User: What surface of the target does the binder cover? The target is the UPF0225 protein ACH61_02400, and the binder is a nanobody.

Target: MHTRAPPRSAGRSRSACHTERMHPADSCPCGSRRHYADCCRPAHLGEEPSPTAERLMRSRFSANVLGSAPYLLASWHPSTRPSRIDLDDDVRWRRLQIVDTVGGGEGDEEGLVEFRASYHSPAGAGLVHERSRFVRETGRWLYLDGEMLGDGS

Starting nanobody: QVQLQESGGGLVQAGGSLRLSCTYSGQTLGTWAMGWFRQAPGKERETVATIRFVDGKTQYADAVKGRFTISRDNAKDTVYLEMNSLKPEDTAVYYCASFGYSAAMGRYINWGQGTQVTVSS

Here is the predicted structure of the unmutated complex.
């Protein structure tokens, strides 16, 4: 059972929340070319909801880079949310490319975001191609579910 | 997306041997491990053996240690399960699985269609 924002243990491990190690002036991991402080950090801190599905997708990618499982779960729709998400410390997500969006704007209730994401792992460089569904409930965009896409999808 | 094709299942007498094969294709750069799982009638799917791609490290369920061997042939894009000293309780549908990465979901598992192994007493 995942609980919301449990207290951190006294000792820090290498799998601890990485947002404490990101300088606010660093470039945002989501690839927007904005500083983290002005891009994904407000969403990660719970200060501002993401205004579009794409912005939520970018904030979830940044959380993946930073290793924040709590944020990934908190931004996941309850109907599809797993009890835990396994982030691999050996995977370093590198770049996000938004390929297409359908809906997901400030006035919409549903959206699709198609993206490619690159990573490095002990087995070498890799790339995933995914299409994620998002819904807006009570003023918040939430990740609903998605699919891994193959060549030519 | 990794595509998996199992083969090698069948009927075998207790004490016999069988070799399962799983050929994988498609986008494999994201795969960090593969494994064999099994599901007997009325039971939950359980891990049998896994092999990590980065270093070849293997792990086995206690029930199969010393009898089953998982291996990988990179030249043939195939993972094998050698099953020796088979017992009736090894009867199950055996599934090949690959473990990959998803930016949205974290680690994820691709499943094969399964192959039936039946061990007669």

Expert: It covers a patch of strands, helix and loops, mainly through CDR3. Binder Y101 lies against target D88, V91, W93 and Y119, while binder S102, A103 and A104 hydrogen-bond to target E130. Numbering runs sequentially along each chain, without an antibody scheme. All structures and binding effects here come from computation, not measurement.

User: Estimate whether W to Y at position 32 with Y to S at position 108 improves, impairs or maintains binding.

Expert: It likely improves binding, and this becomes the parent sequence. Binder W32 has no steady contact, whereas Y32 rests against target R8; S108 keeps the contact with target M148. The pose shifts, adding contacts with target T3, P6 and D151 but losing binder G30's backbone hydrogen bond to target Y119. Neither substitution can be credited alone.

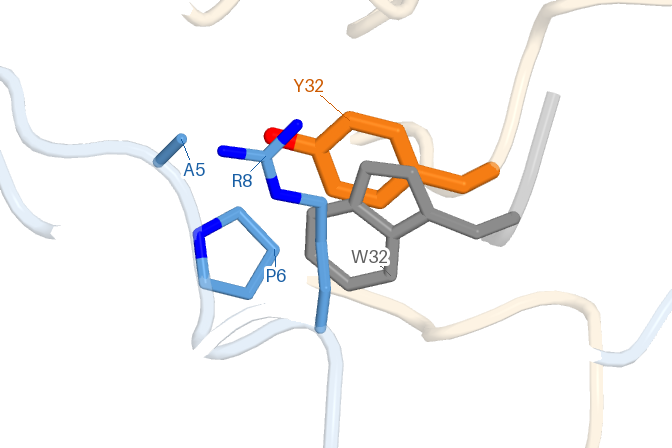
W to Y at position 32 near target A5, P6 and R8, with the old side chain gray, the new orange and target residues blue. Only one of the repeated predictions is pictured each time, with dashes for its possible hydrogen bonds; the text counts only contacts that most of the models share.

User: How would Y to W at position 32 with A to L at position 104 change engagement?

Expert: Predicted engagement weakens sharply, with no reliable pose. In the parent sequence, binder A104 touches target Y143 and its backbone hydrogen-bonds to target R60 and E130. Since the starting nanobody accommodates W32, crowding by leucine is the likelier cause.

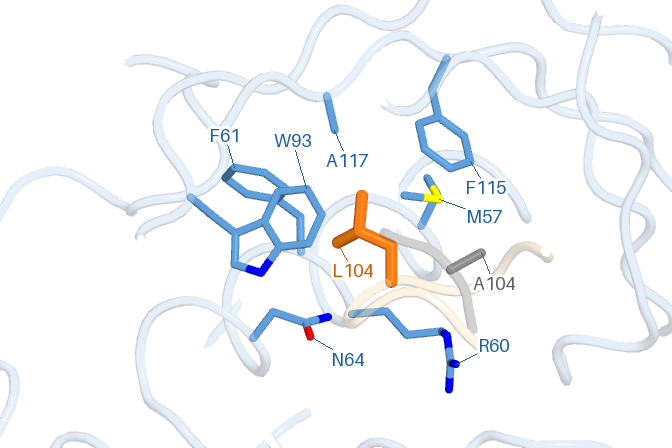
A to L at position 104, with target R60, F61, N64 and F115.

User: What consequence does S to L at position 102 have?

Expert: Modelled binding becomes much weaker, and no dependable pose emerges. Binder S102 hydrogen-bonds to target E130 and touches M148. Leucine probably fails by putting nonpolar bulk beside a carboxylate that needs a partner.

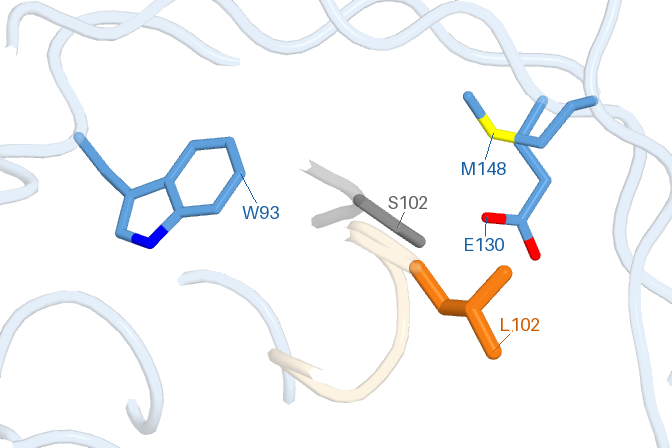
S to L at position 102, with target W93, E130 and M148.

User: Is R to K at position 52 with D to T at position 55 likely to strengthen binding?

Expert: Yes, likely, and the pair enters the parent sequence. Binder R52 contacts target R8 and the P7 backbone; K52 instead forms salt bridges with target D88 and D90. Position 55 has no steady contact either way. The pose shifts, bringing binder V54 onto target A123 and binder Y101 onto target D88, while the T3, P6 and D151 contacts go. Charge pairing is a plausible explanation, though removing the binder's acidic D55 may also help.

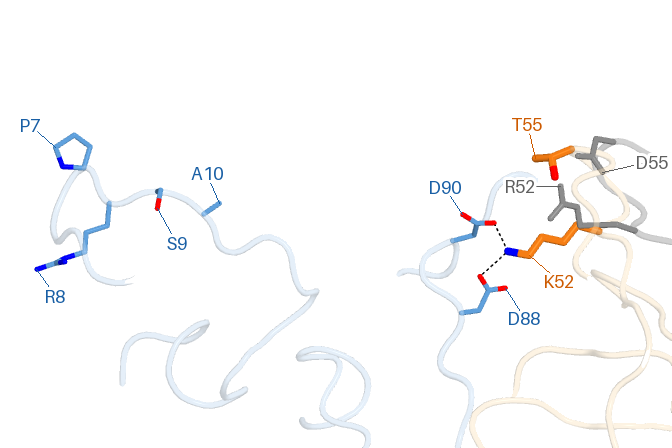
R to K at position 52 and D to T at position 55, with target P7, R8, D88 and D90.

User: Does A to V at position 104 push affinity up or down?

Expert: Far down, in the prediction. Valine adds contacts with target M57 and F115 and keeps Y143 and R60, but loses the backbone hydrogen bond to target E130. Binder S102 also leaves target M148. As with leucine, extra bulk seems to disturb the loop's seating.

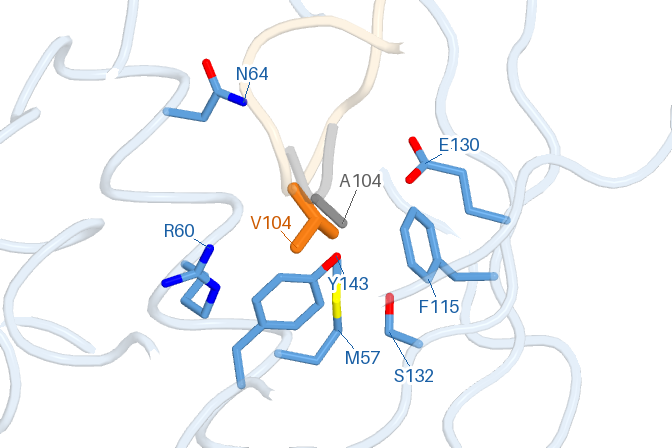
A to V at position 104, with target M57, R60, F115, E130 and Y143.

User: Would S to G at position 102 with S to H at position 108 help or hurt?

Expert: It is predicted to hurt badly. Binder G102 has no hydroxyl to offer target E130, and binder H108 loses target M148. The pose shifts, and despite some new backbone hydrogen bonds, binder K52 loses its salt bridge to target D90. Either substitution could be responsible.

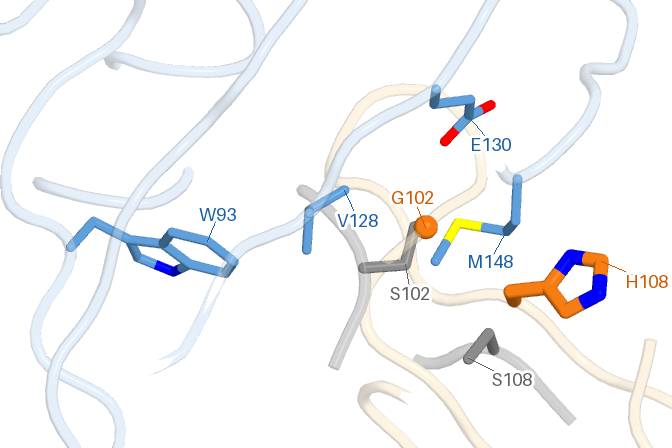
S to G at position 102 and S to H at position 108, with target V128, E130 and M148.

User: Estimate the effect of V to I at position 54 with R to Y at position 107.

Expert: It likely impairs binding. Binder I54 touches target P122 and A123 just as valine does. Binder R107, however, has a salt bridge with target D86, whereas tyrosine only grazes target M1. That points to the lost charge, without proving it.

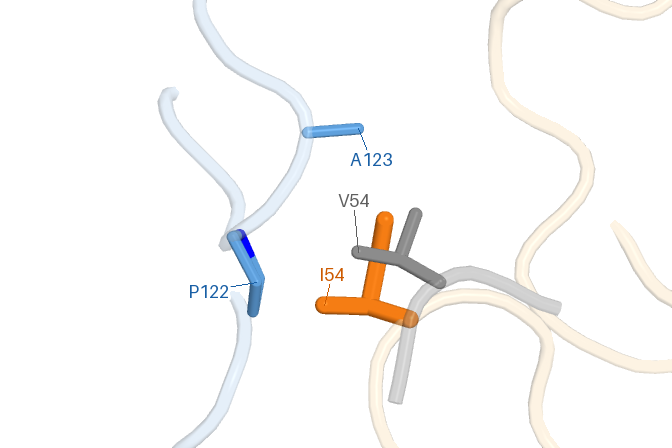
V to I at position 54, with target P122 and A123.

User: How would G to A at position 30 change engagement?

Expert: Predicted engagement stays about the same, so the parent sequence keeps glycine. Binder G30 only brushes target Y119, and alanine adds a faint touch on V128, while binder M105 loses target W76. A methyl group seems tolerated but unrewarded here.

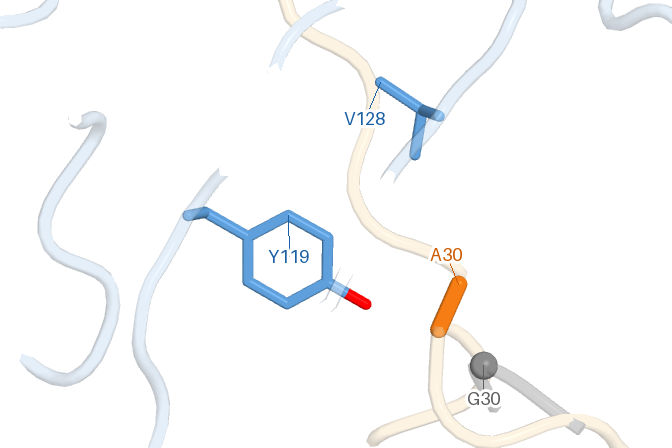
G to A at position 30, with target Y119 and V128.

User: What follows from G to M at position 30 with S to Y at position 102?

Expert: Computed binding becomes far weaker, without a credible pose. Binder G30 contributes little contact, but S102 bonds to target E130. Tyrosine's hydroxyl sits at the end of a large ring, probably too far out to take over. Methionine may also cause crowding.

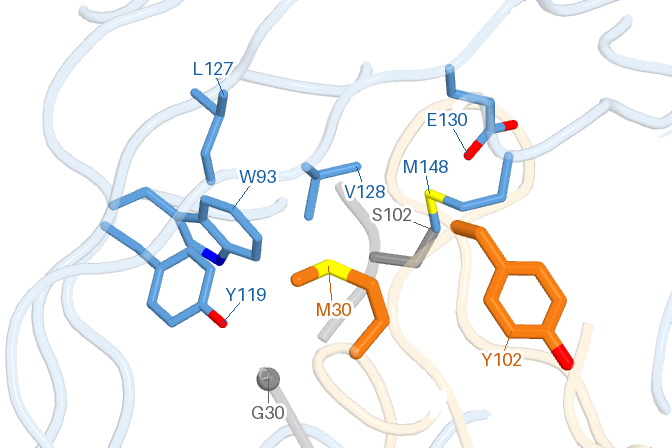
S to Y at position 102 and G to M at position 30, with target Y119, V128 and E130.

User: Is Y to R at position 101 with S to A at position 102 likely to strengthen binding?

Expert: No, it probably weakens it greatly; the placement becomes uncertain. Binder Y101 spreads across target D88, V91, W93, Y119 and S121. The pair removes both that ring and the hydroxyl that bonds to target E130, so the blame cannot be divided.

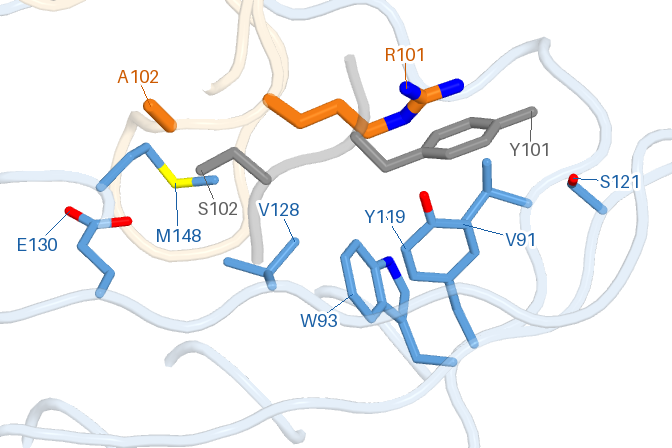
Y to R at position 101 and S to A at position 102, with target V91, W93, Y119 and E130.

User: Which way does K to F at position 52 push affinity?

Expert: Steeply down, by prediction, leaving no trustworthy pose. Phenylalanine cannot replace binder K52's salt bridges with target D88 and D90. This lone substitution supports the idea that the acidic loop wants a positive partner.

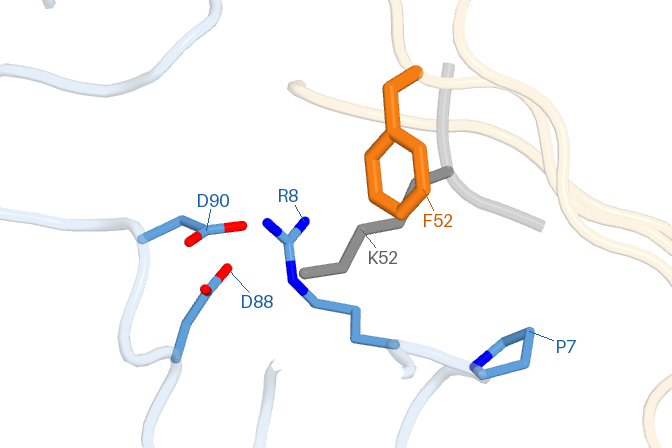
K to F at position 52, with target P7, R8, D88 and D90.

User: Would Y to H at position 32 with S to R at position 102 help or hurt?

Expert: It is expected to hurt severely, and no pose is convincing. Binder Y32 now only skims target D88, so replacing binder S102 is the stronger suspect. Arginine complements target E130 in charge but may be too long for the space.

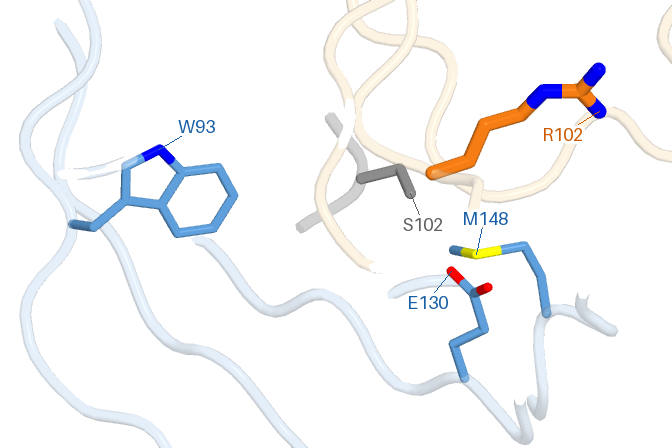
S to R at position 102, with target W93, E130 and M148.

User: Estimate what M to L at position 105 does to binding.

Expert: It likely impairs binding greatly, with no reliable placement. Binder M105 nestles against target W76, Y143 and M148. Leucine is similarly hydrophobic, so shape may be the issue: its branch might not fit where a slender, flexible chain does.

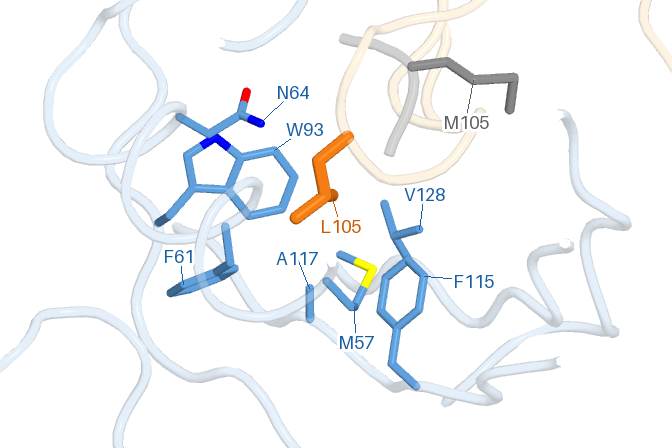
M to L at position 105, with target F61, W93 and F115.

User: How would G to V at position 100 change engagement?

Expert: It strengthens predicted engagement and joins the parent sequence. Binder G100 has no steady contact, and valine just reaches target M148, while binder T55 gains target P122. These contacts hardly explain the gain; valine may stiffen CDR3.

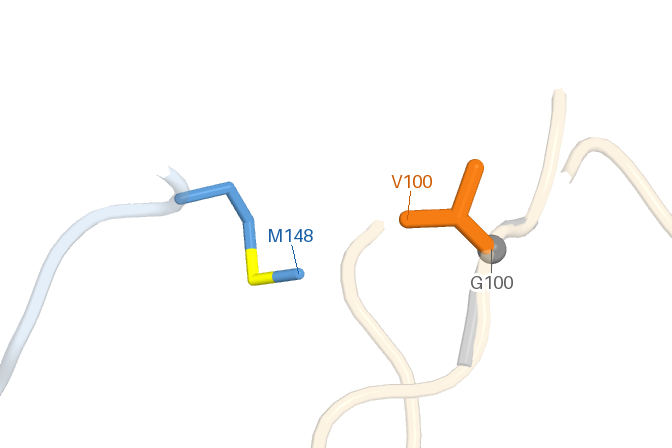
G to V at position 100, with target M148.

User: What consequence does V to L at position 54 with Y to G at position 101 have?

Expert: Modelled binding becomes weaker, in a different pose. Binder position 54 leaves target P122 and A123 for E147. Binder G101 trades the tyrosine's broad packing for a backbone hydrogen bond to target Y143. Losing the ring may unseat the binder, though leucine could contribute.

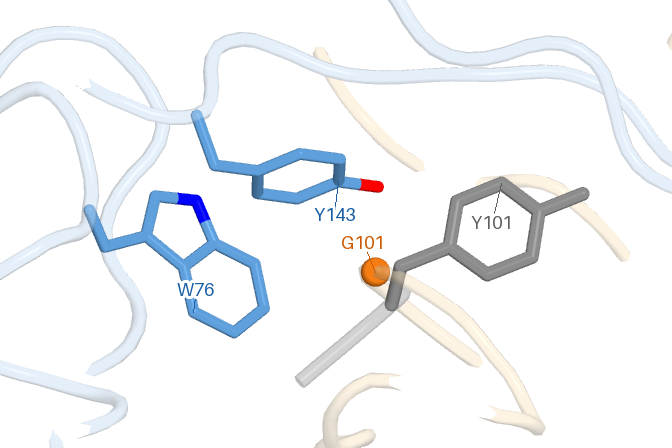
Y to G at position 101, with the old binder laid onto the new pose, near target W76 and Y143.

User: Is Y to P at position 101 likely to strengthen binding?

Expert: No, it probably weakens it. Proline keeps target V91, W93 and Y119 but misses D88 and S121, and binder T55 loses target P122. The smaller ring appears to cover only part of the surface that tyrosine fills.

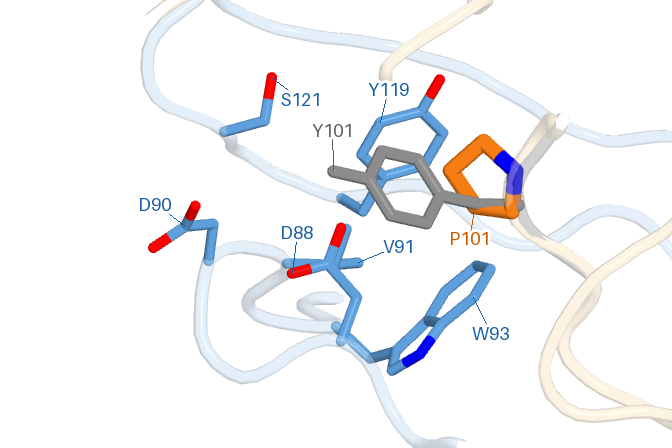
Y to P at position 101, with target D88, V91, W93, Y119 and S121.

User: Does Y to E at position 32 with S to N at position 102 move affinity up or down?

Expert: The prediction is far down, with no settled pose. Binder E32 would put negative charge near target D88, which tyrosine lightly touches. Asparagine can donate hydrogen bonds but may not match serine's short reach to target E130. Either could explain it.

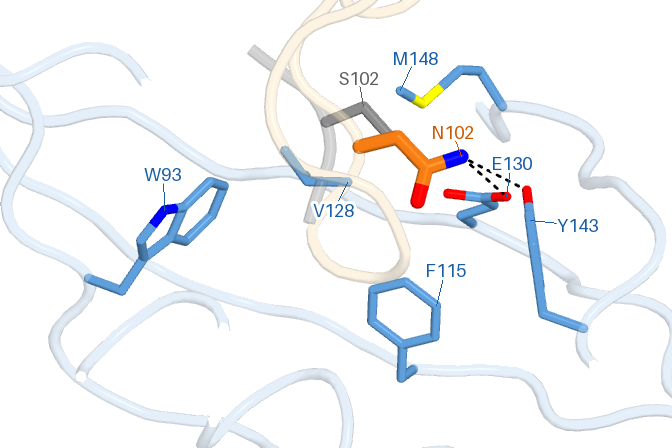
S to N at position 102, with target W93, E130 and M148.

User: Would A to V at position 103 help or hurt?

Expert: Neither, really, in the prediction, so alanine stays. Valine keeps the backbone hydrogen bonds to target N64 and E130 and the packing against W93 and F115, and adds F61. Binder M105 exchanges target Y143 for M148. There seems to be spare room here, but no clear reward for filling it.

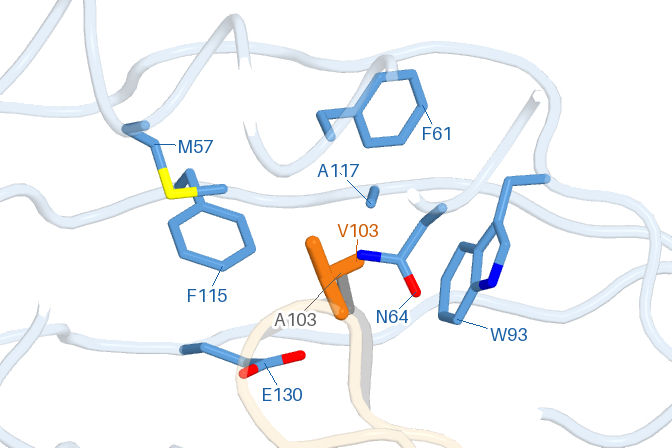
A to V at position 103, with target F61, N64, W93, F115 and E130.

User: Which design is best overall, and what does this target want?

Expert: The best is the parent sequence from the round that introduces V100, also carrying Y32, K52, T55 and S108. It is predicted to bind far better than the start, with a confidently modelled interface.

Final nanobody: QVQLQESGGGLVQAGGSLRLSCTYSGQTLGTYAMGWFRQAPGKERETVATIKFVTGKTQYADAVKGRFTISRDNAKDTVYLEMNSLKPEDTAVYYCASFVYSAAMGRSINWGQGTQVTVSS

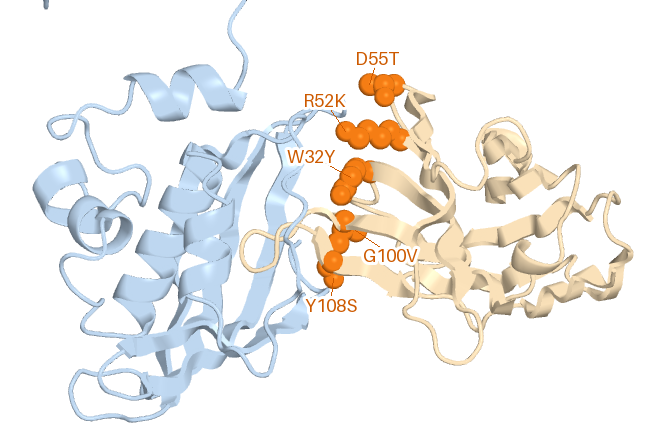
The final complex, with the target pale blue, the binder pale orange and side chains that differ from the start as orange spheres.

The predictions favor a closely fitted CDR3. Binder Y101 supplies a broad aromatic ring over target V91, W93 and Y119. Binder S102 offers a small hydroxyl to target E130; every design replacing it fares far worse, though only leucine appears alone. The backbones of binder A103 and A104 bond to target E130, N64 and R60, with alanine or valine acceptable at 103 and alanine preferred at 104. Binder M105 provides an unbranched hydrophobic chain against target W76 and Y143, and valine beats glycine at 100.

Around that core, the predictions favor binder K52 facing target D88 and D90, binder V54 and T55 against target P122, and binder S108 beside target M148. Binder R107 is probably worth keeping too. They argue against bulk at binder positions 102 and 104, leucine at 105, a smaller side chain at 101, and removing the positive charge at 52.